Engineer: The surface this minibinder covers is a mostly helical face of EspC, an excreted virulence factor from Pseudonocardiaceae, with aromatic and aliphatic side chains, several arginines and a short loop.

The target sequence is: MTLYDMDPDGVTNGVNRLRAAGESFDSAWQSRRAALTAGLSGVGEDVISQAFRTRYLPVAERLMARADAIPGTYRNICDDAQCCVDDYLAANVQGTNTVRSLTGADTTQDGENPQ

The starting binder is: SLSSAIAAHKDFEYDKGVIEFIVLDPEISEEELKKLKKKKSSLKKYISEYEEIVAEAEKEIKKKGGKGPGAKLSPKAEKKVYKKLDKIFKVLEN

How should I read the comparisons?

Analyst: Every structure here, and every effect on binding, comes from a computer prediction of the interface and not from a measurement. Mutations are always in the binder, and each variant is compared with the template, the best design up to that point.

Engineer: Take Phe21Ser, in the binder's first helix. The phenylalanine lies against target Phe25, Ala28, Trp29 and Arg32. What happens?

Analyst: It brings a large predicted loss. The binder can no longer be placed reliably on the target, probably because serine cannot fill the space the ring occupies on that aromatic patch.

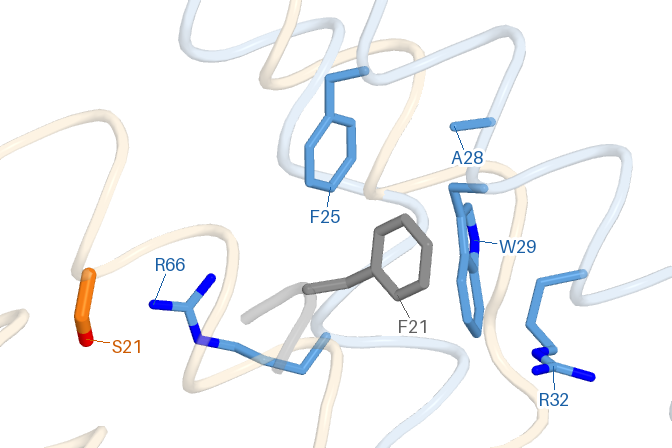
Phe21Ser near target Phe25, Ala28, Trp29 and Arg32, with the old side chain gray, the new one orange and target residues blue. These views use one predicted model apiece and draw its polar contacts as dashes; the description keeps to bonds found in a majority of the models.

Engineer: What about Ser1Ile + Phe21Ser? Besides that ring, it changes the binder's first residue, which shares a backbone hydrogen bond with target Gly42.

Analyst: Again the predicted loss is large, and the pose is uncertain. Phe21Ser does that by itself, so this says little about Ser1Ile.

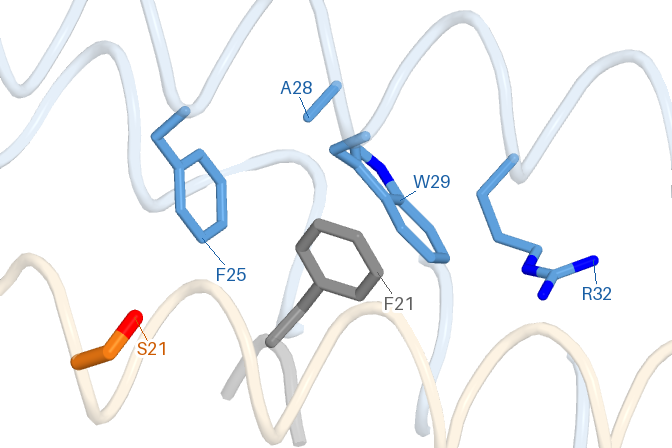
Phe21Ser with target Phe25, Ala28, Trp29 and Arg32.

Engineer: And Ile22Gln + Glu27Ser? The first-helix isoleucine meets target Leu63, Arg66 and Ala67, while the glutamate in the following loop touches target Thr73 and Ile77.

Analyst: The pair gives a large predicted loss, with no dependable placement. A polar amide may suit the isoleucine's largely nonpolar site poorly, but either mutation could be responsible.

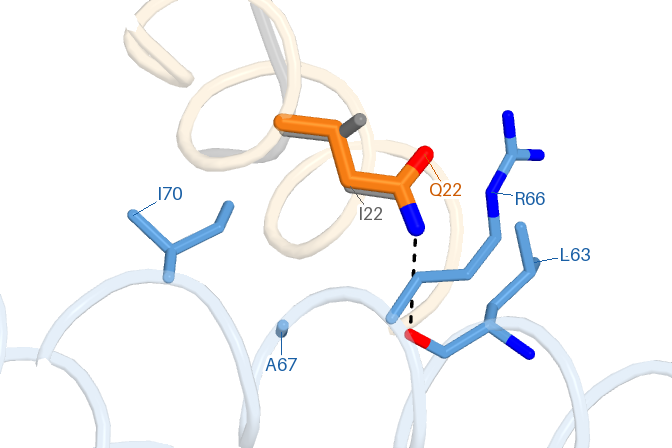
Ile22Gln beside target Leu63, Arg66, Ala67 and Ile70.

Engineer: His9Phe + Ile22Ala changes the same isoleucine, along with a first-helix histidine resting on target Phe52 and Tyr56. How does it fare?

Analyst: It comes out as a large predicted loss. Binder Phe9 keeps those partners and adds target Leu36, Leu57 and Ala60, but Ala22 only grazes target Arg66 and Ile70. Other contacts with target Trp29, Leu63 and Ile77 disappear. Shrinking position 22 may cost more than the phenylalanine supplies, though neither mutation appears alone.

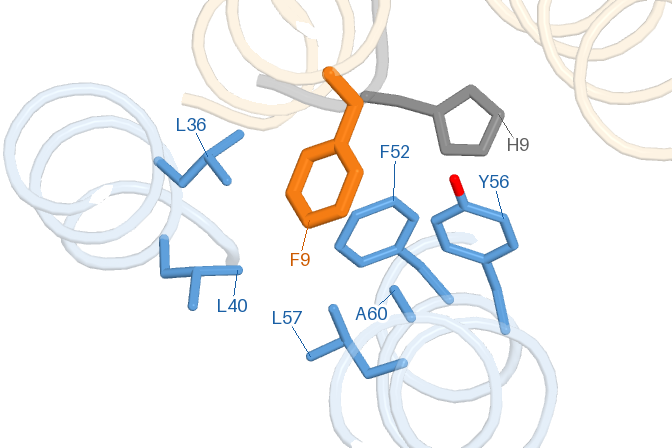
His9Phe among target Leu36, Phe52, Tyr56, Leu57 and Ala60.

Engineer: What does Ile28Ser do? This loop isoleucine only brushes target Arg66.

Analyst: A large loss is predicted, and the binder has no trustworthy pose. So faint a contact doesn't explain it. Perhaps the isoleucine supports the shape of the binder's own loop.

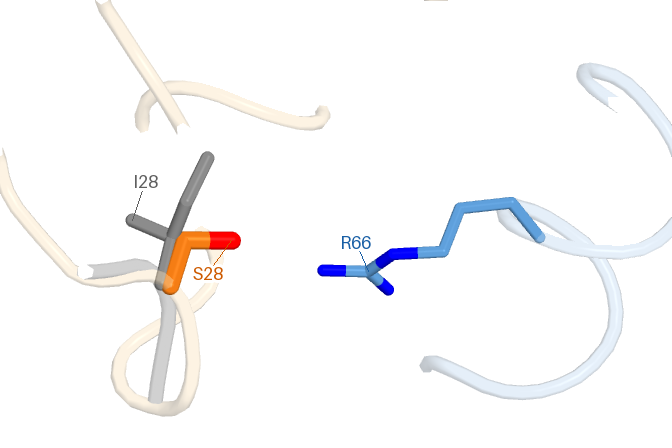
Ile28Ser with target Arg66.

Engineer: In the second helix, Leu43Phe replaces a leucine lying against target Tyr56. What follows?

Analyst: Predicted binding is about the same, and the template stays. The phenylalanine rests on target Leu63 instead, apparently trading one hydrophobic contact for another.

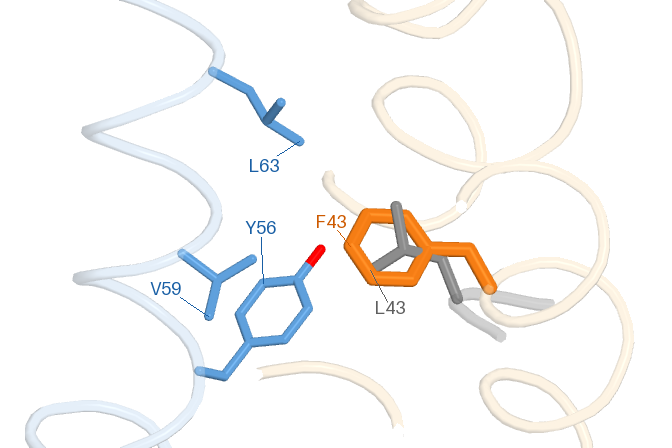
Leu43Phe near target Tyr56, Val59 and Leu63.

Engineer: How about Glu32Ala? That second-helix glutamate forms a salt bridge with target Arg66.

Analyst: This single mutation causes a large predicted loss and leaves the placement unresolved. Alanine cannot pair with arginine, which suggests that the negative charge helps anchor this end of the binder.

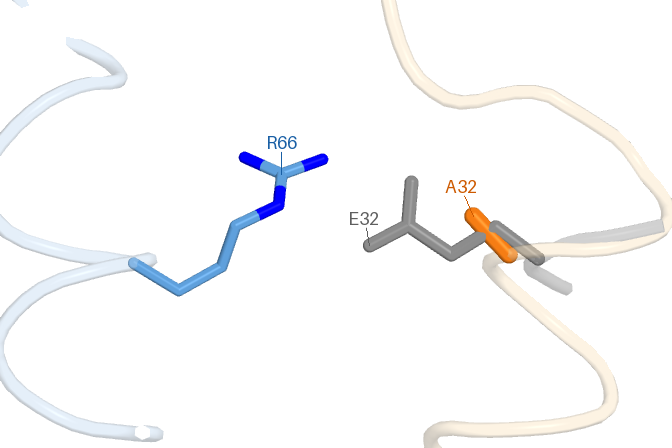
Glu32Ala with target Arg66.

Engineer: And Ser1Tyr, at the residue whose backbone bonds to target Gly42?

Analyst: The result is a large predicted loss, without a reliable pose. Tyrosine could make the same backbone bond, so that contact doesn't account for it. Its bulk may be awkward beside the target's loop.

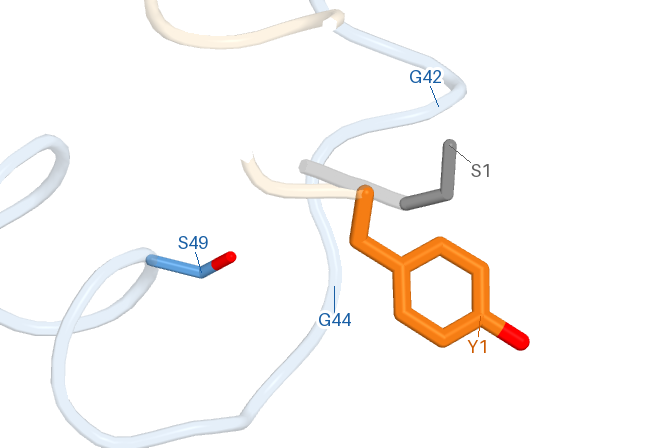
Ser1Tyr near target Gly42, Gly44 and Ser49.

Engineer: Pro26Met alters a loop proline that sits against target Thr73, Tyr74 and Ile77. What is the effect?

Analyst: It shows a large predicted loss, and no convincing complex emerges. Proline probably both stiffens the loop and fits that patch compactly, which a flexible methionine would struggle to do.

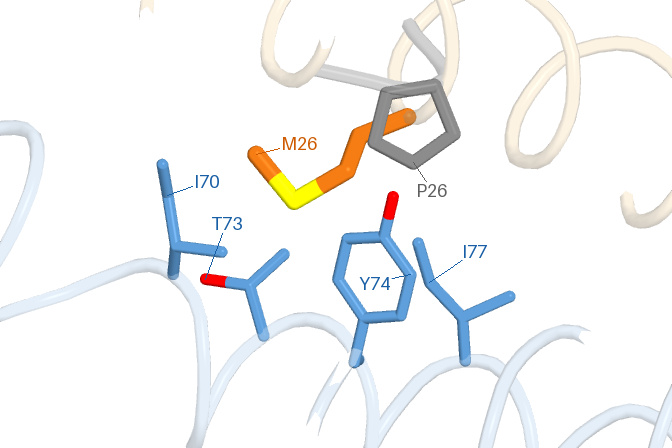
Pro26Met beside target Ile70, Thr73, Tyr74 and Ile77.

Engineer: What of Glu13Leu + Glu32Lys? The former glutamate, in the first helix, hardly reaches target Tyr56, and the latter pairs with target Arg66.

Analyst: Together they produce a large predicted loss and an uncertain pose. Lysine would put a positive charge near the arginine. That reading agrees with Glu32Ala, although Glu13Leu may contribute.

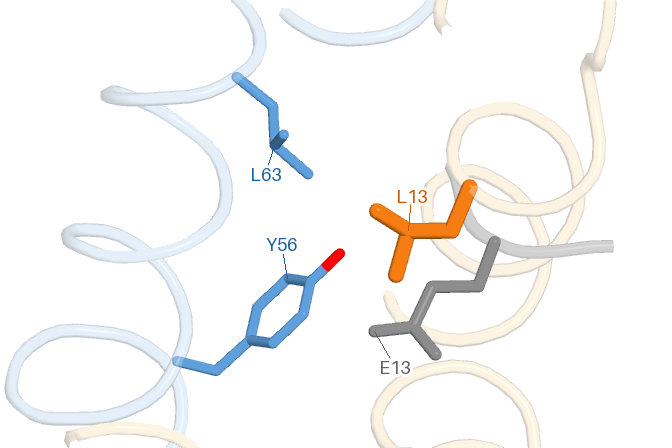
Glu13Leu with target Tyr56 and Leu63.

Engineer: Leu36Trp changes a second-helix leucine in light contact with target Leu63. How does that compare?

Analyst: It is a large predicted loss. The tryptophan settles against target Leu63 and Arg66, but binder Phe12, Val18 and Leu43 lose contacts with target Ala60, Met64 and Tyr56, respectively. The big ring may wedge other parts of the interface apart.

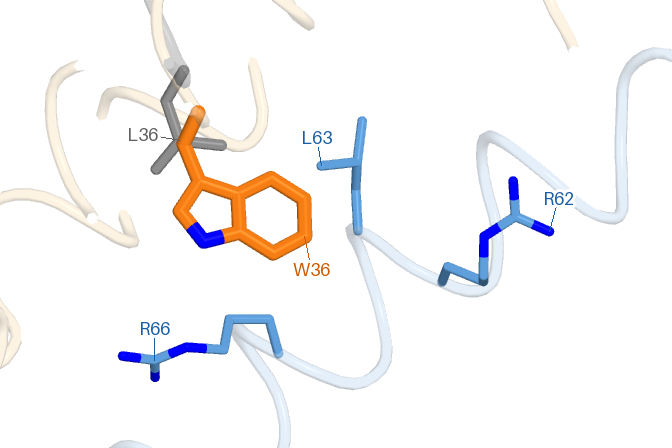
Leu36Trp near target Arg62, Leu63 and Arg66.

Engineer: And Ala8Ile + Tyr14His, both in the first helix? The alanine skims target Gly39 and Leu40, and the tyrosine has no consistent partner.

Analyst: That is a predicted gain, and the variant becomes the template. Binder Ile8 reaches target Leu36 and His14 grazes target Arg32, while binder Phe12 and Lys39 let go of target Ala60 and Leu63. Extra hydrophobic bulk at position 8 may help, but the credit belongs to the pair.

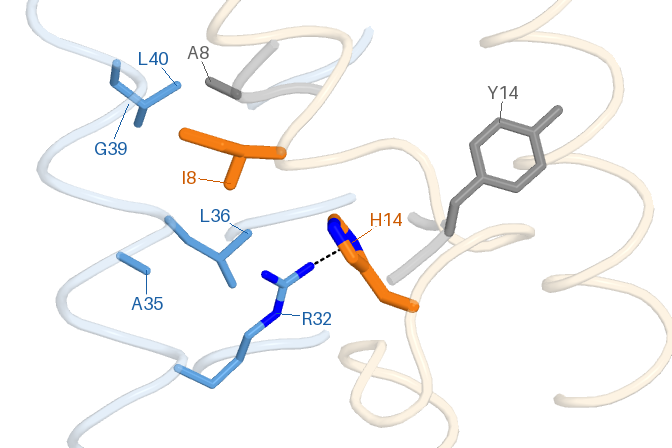
Ala8Ile + Tyr14His with target Arg32, Ala35, Leu36, Gly39 and Leu40.

Engineer: What about Asp15Ile? This first-helix aspartate makes no lasting contact with the target.

Analyst: A gain is predicted, and the mutation is carried forward. The isoleucine nestles against target Tyr56, Ala60 and Leu63, a nonpolar patch where a charge is probably costly to bury. Binder Asp11 also meets target Tyr56, binder Tyr82 meets target Ile48, and the backbone of binder Leu92 hydrogen-bonds to target Arg62.

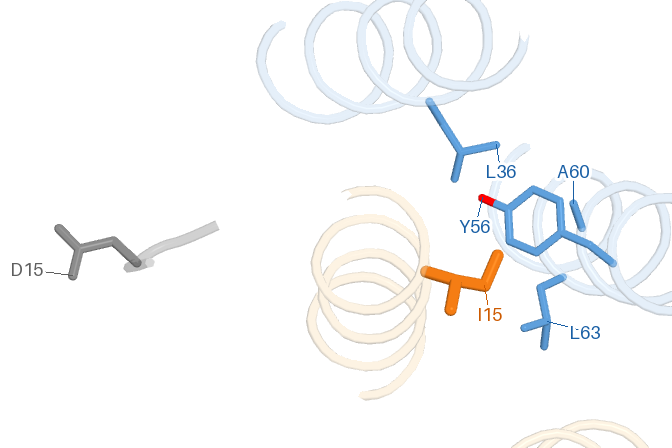
Asp15Ile among target Leu36, Tyr56, Ala60 and Leu63.

Engineer: How does Ile22Gln + Leu85Tyr fare? The isoleucine still contacts target Leu63, Arg66 and Ala67, and the third-helix leucine lightly touches target Ile48 and Phe52.

Analyst: It gives a predicted loss. Binder Gln22 hydrogen-bonds to the backbone of target Leu63 and lies against target Arg66. Binder Tyr85 bonds to the backbone of target Ile48 and contacts target Ala51 and Phe52. The new bonds may not repay the lost hydrophobic packing. Every variant replacing Ile22 falls behind, though always with a second mutation present.

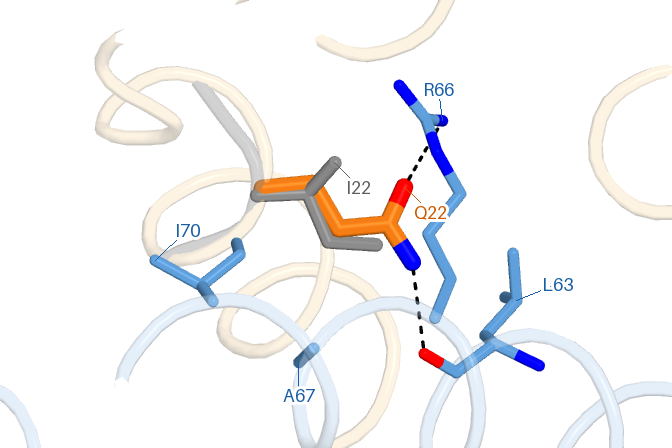
Ile22Gln with target Leu63, Arg66, Ala67 and Ile70.

Engineer: Val18Leu + Glu32Lys changes a first-helix valine touching target Trp29 and Leu63, plus the glutamate paired with target Arg66. What happens?

Analyst: A predicted loss follows. The leucine keeps both partners and adds target Met64, but the lysine finds no stable contact, and binder His14 loses a hydrogen bond to target Arg32. Given Glu32Ala, the broken salt bridge is the likelier cause, while the leucine's own effect remains unknown.

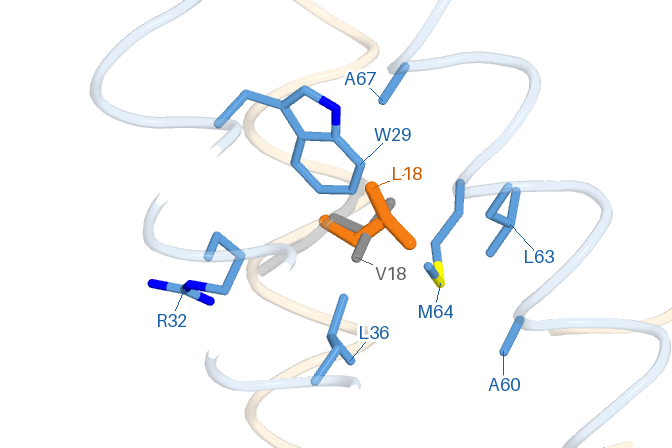
Val18Leu near target Trp29, Leu63 and Met64.

Engineer: And Leu85Lys, where the leucine just reaches target Ile48 and Phe52?

Analyst: The prediction is essentially unchanged, so the template keeps leucine. Lysine brushes the same residues. Binder Glu93 gains packing against target Arg55, while binder Tyr82 loses it against target Ile48. Position 85 seems peripheral enough to tolerate a charge.

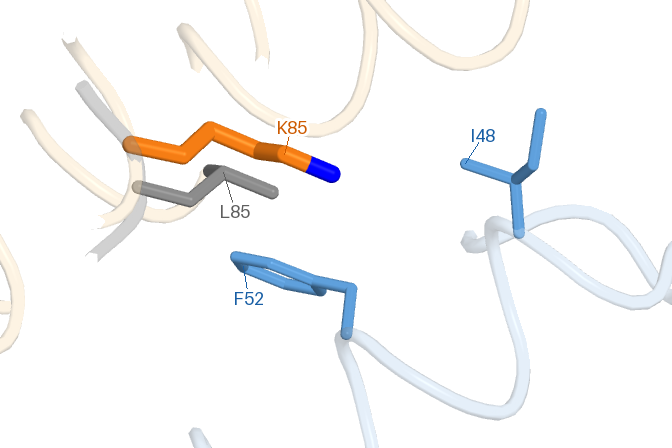
Leu85Lys beside target Ile48 and Phe52.

Engineer: What does Ser1Tyr + Ile8Leu do? In this template, the serine hydrogen-bonds to target Asp46 through both backbone and side chain, and the isoleucine rests on target Phe52.

Analyst: It registers as a predicted loss. The tyrosine keeps the backbone bond but swaps the side-chain bond for packing, and the leucine touches target Phe52 and Tyr56. Contacts shift around target Val47 and Ile48, and binder Phe12 and Phe89 both leave target Phe52. The earlier Ser1Tyr result casts suspicion on the tyrosine, without clearing Ile8Leu.

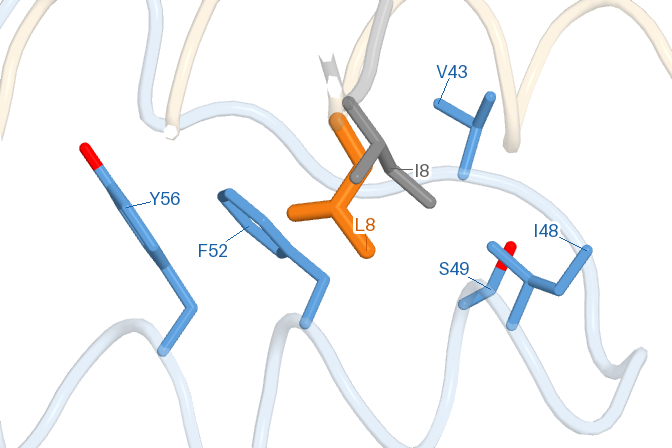
Ile8Leu among target Val43, Ile48, Phe52 and Tyr56.

Engineer: His14Phe replaces a histidine that now hydrogen-bonds to target Arg32 and lies against target Ala35 and Leu36. How does it compare?

Analyst: Predicted binding holds about level, and histidine stays in the template. Phenylalanine keeps the packing without the hydrogen bond, suggesting that the bond adds little or that the more hydrophobic ring compensates.

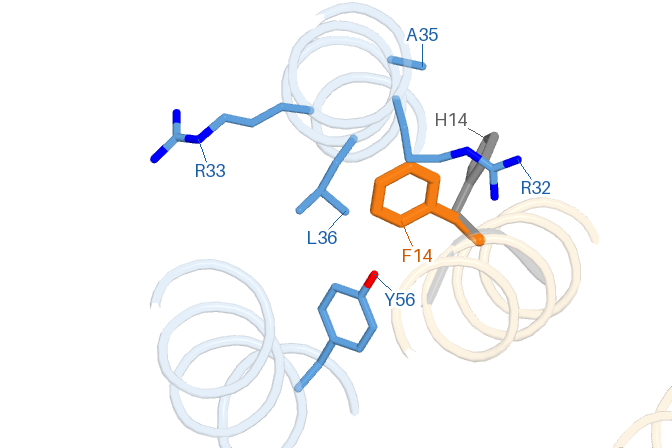
His14Phe near target Arg32, Ala35 and Leu36.

Engineer: And Asp11Gln? That first-helix aspartate sits against target Gly39, Phe52 and Tyr56.

Analyst: It yields a predicted gain and joins the template. Glutamine keeps those contacts, adds target Leu40, and hydrogen-bonds to target Tyr56 and to the backbone of target Leu36 and Leu40. A longer, neutral side chain is probably easier to bury here, and its amide can donate hydrogen bonds that aspartate cannot.

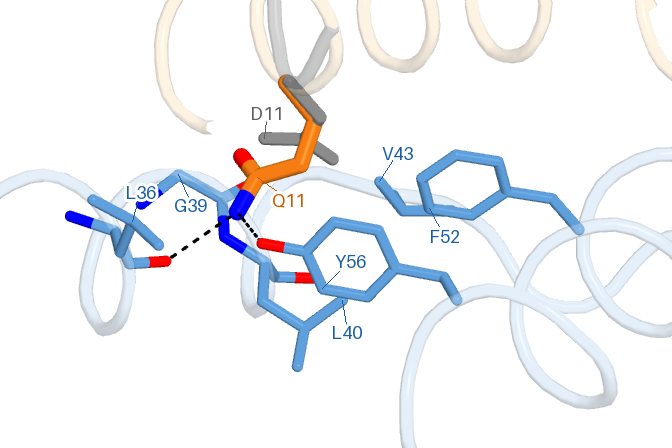
Asp11Gln among target Leu36, Gly39, Leu40, Phe52 and Tyr56.

Engineer: Which design is best overall?

Analyst: The one carrying Ala8Ile + Asp11Gln + Tyr14His + Asp15Ile. It shows a large predicted gain over the start, with a confidently modelled interface.

Its sequence is: SLSSAIAIHKQFEHIKGVIEFIVLDPEISEEELKKLKKKKSSLKKYISEYEEIVAEAEKEIKKKGGKGPGAKLSPKAEKKVYKKLDKIFKVLEN

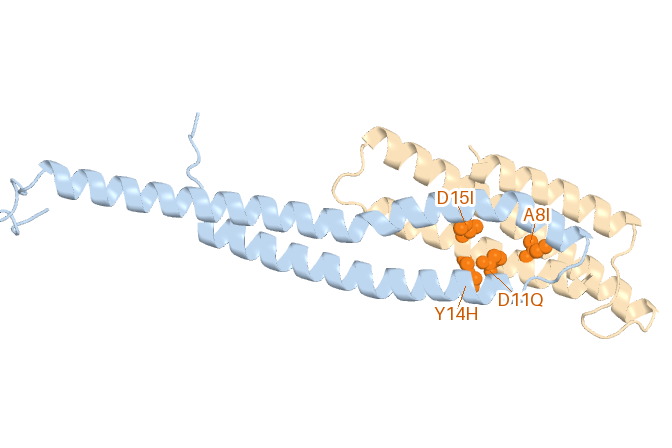
The whole final complex, with the target pale blue, the binder pale orange and side chains that differ from the start as orange spheres.

Engineer: So what does this target want from a binder?

Analyst: The predictions favor a first helix with a largely hydrophobic face. That means an aromatic ring at binder position 21 against target Phe25 and Trp29, isoleucine at 15 against target Tyr56, Ala60 and Leu63, and probably branched nonpolar side chains at 8 and 22. Position 11 does better with a neutral amide than with aspartate, while 14 accepts histidine or phenylalanine.

Beyond that helix, they favor binder Pro26 against target Tyr74, Ile28 in the same loop, and Glu32 opposite target Arg66. In the modelled third helix, binder Phe89 covers target Phe52 and Tyr56, and binder Asp86 and Glu93 pair with target Arg55, although no variant probes those positions.

They disfavor small or polar replacements at binder position 21 and probably 22, removal of the negative charge at 32, and bulky rings at 1 or 36. A new local contact can come with a predicted loss when packing elsewhere gives way, so each mutation is best judged by the whole interface.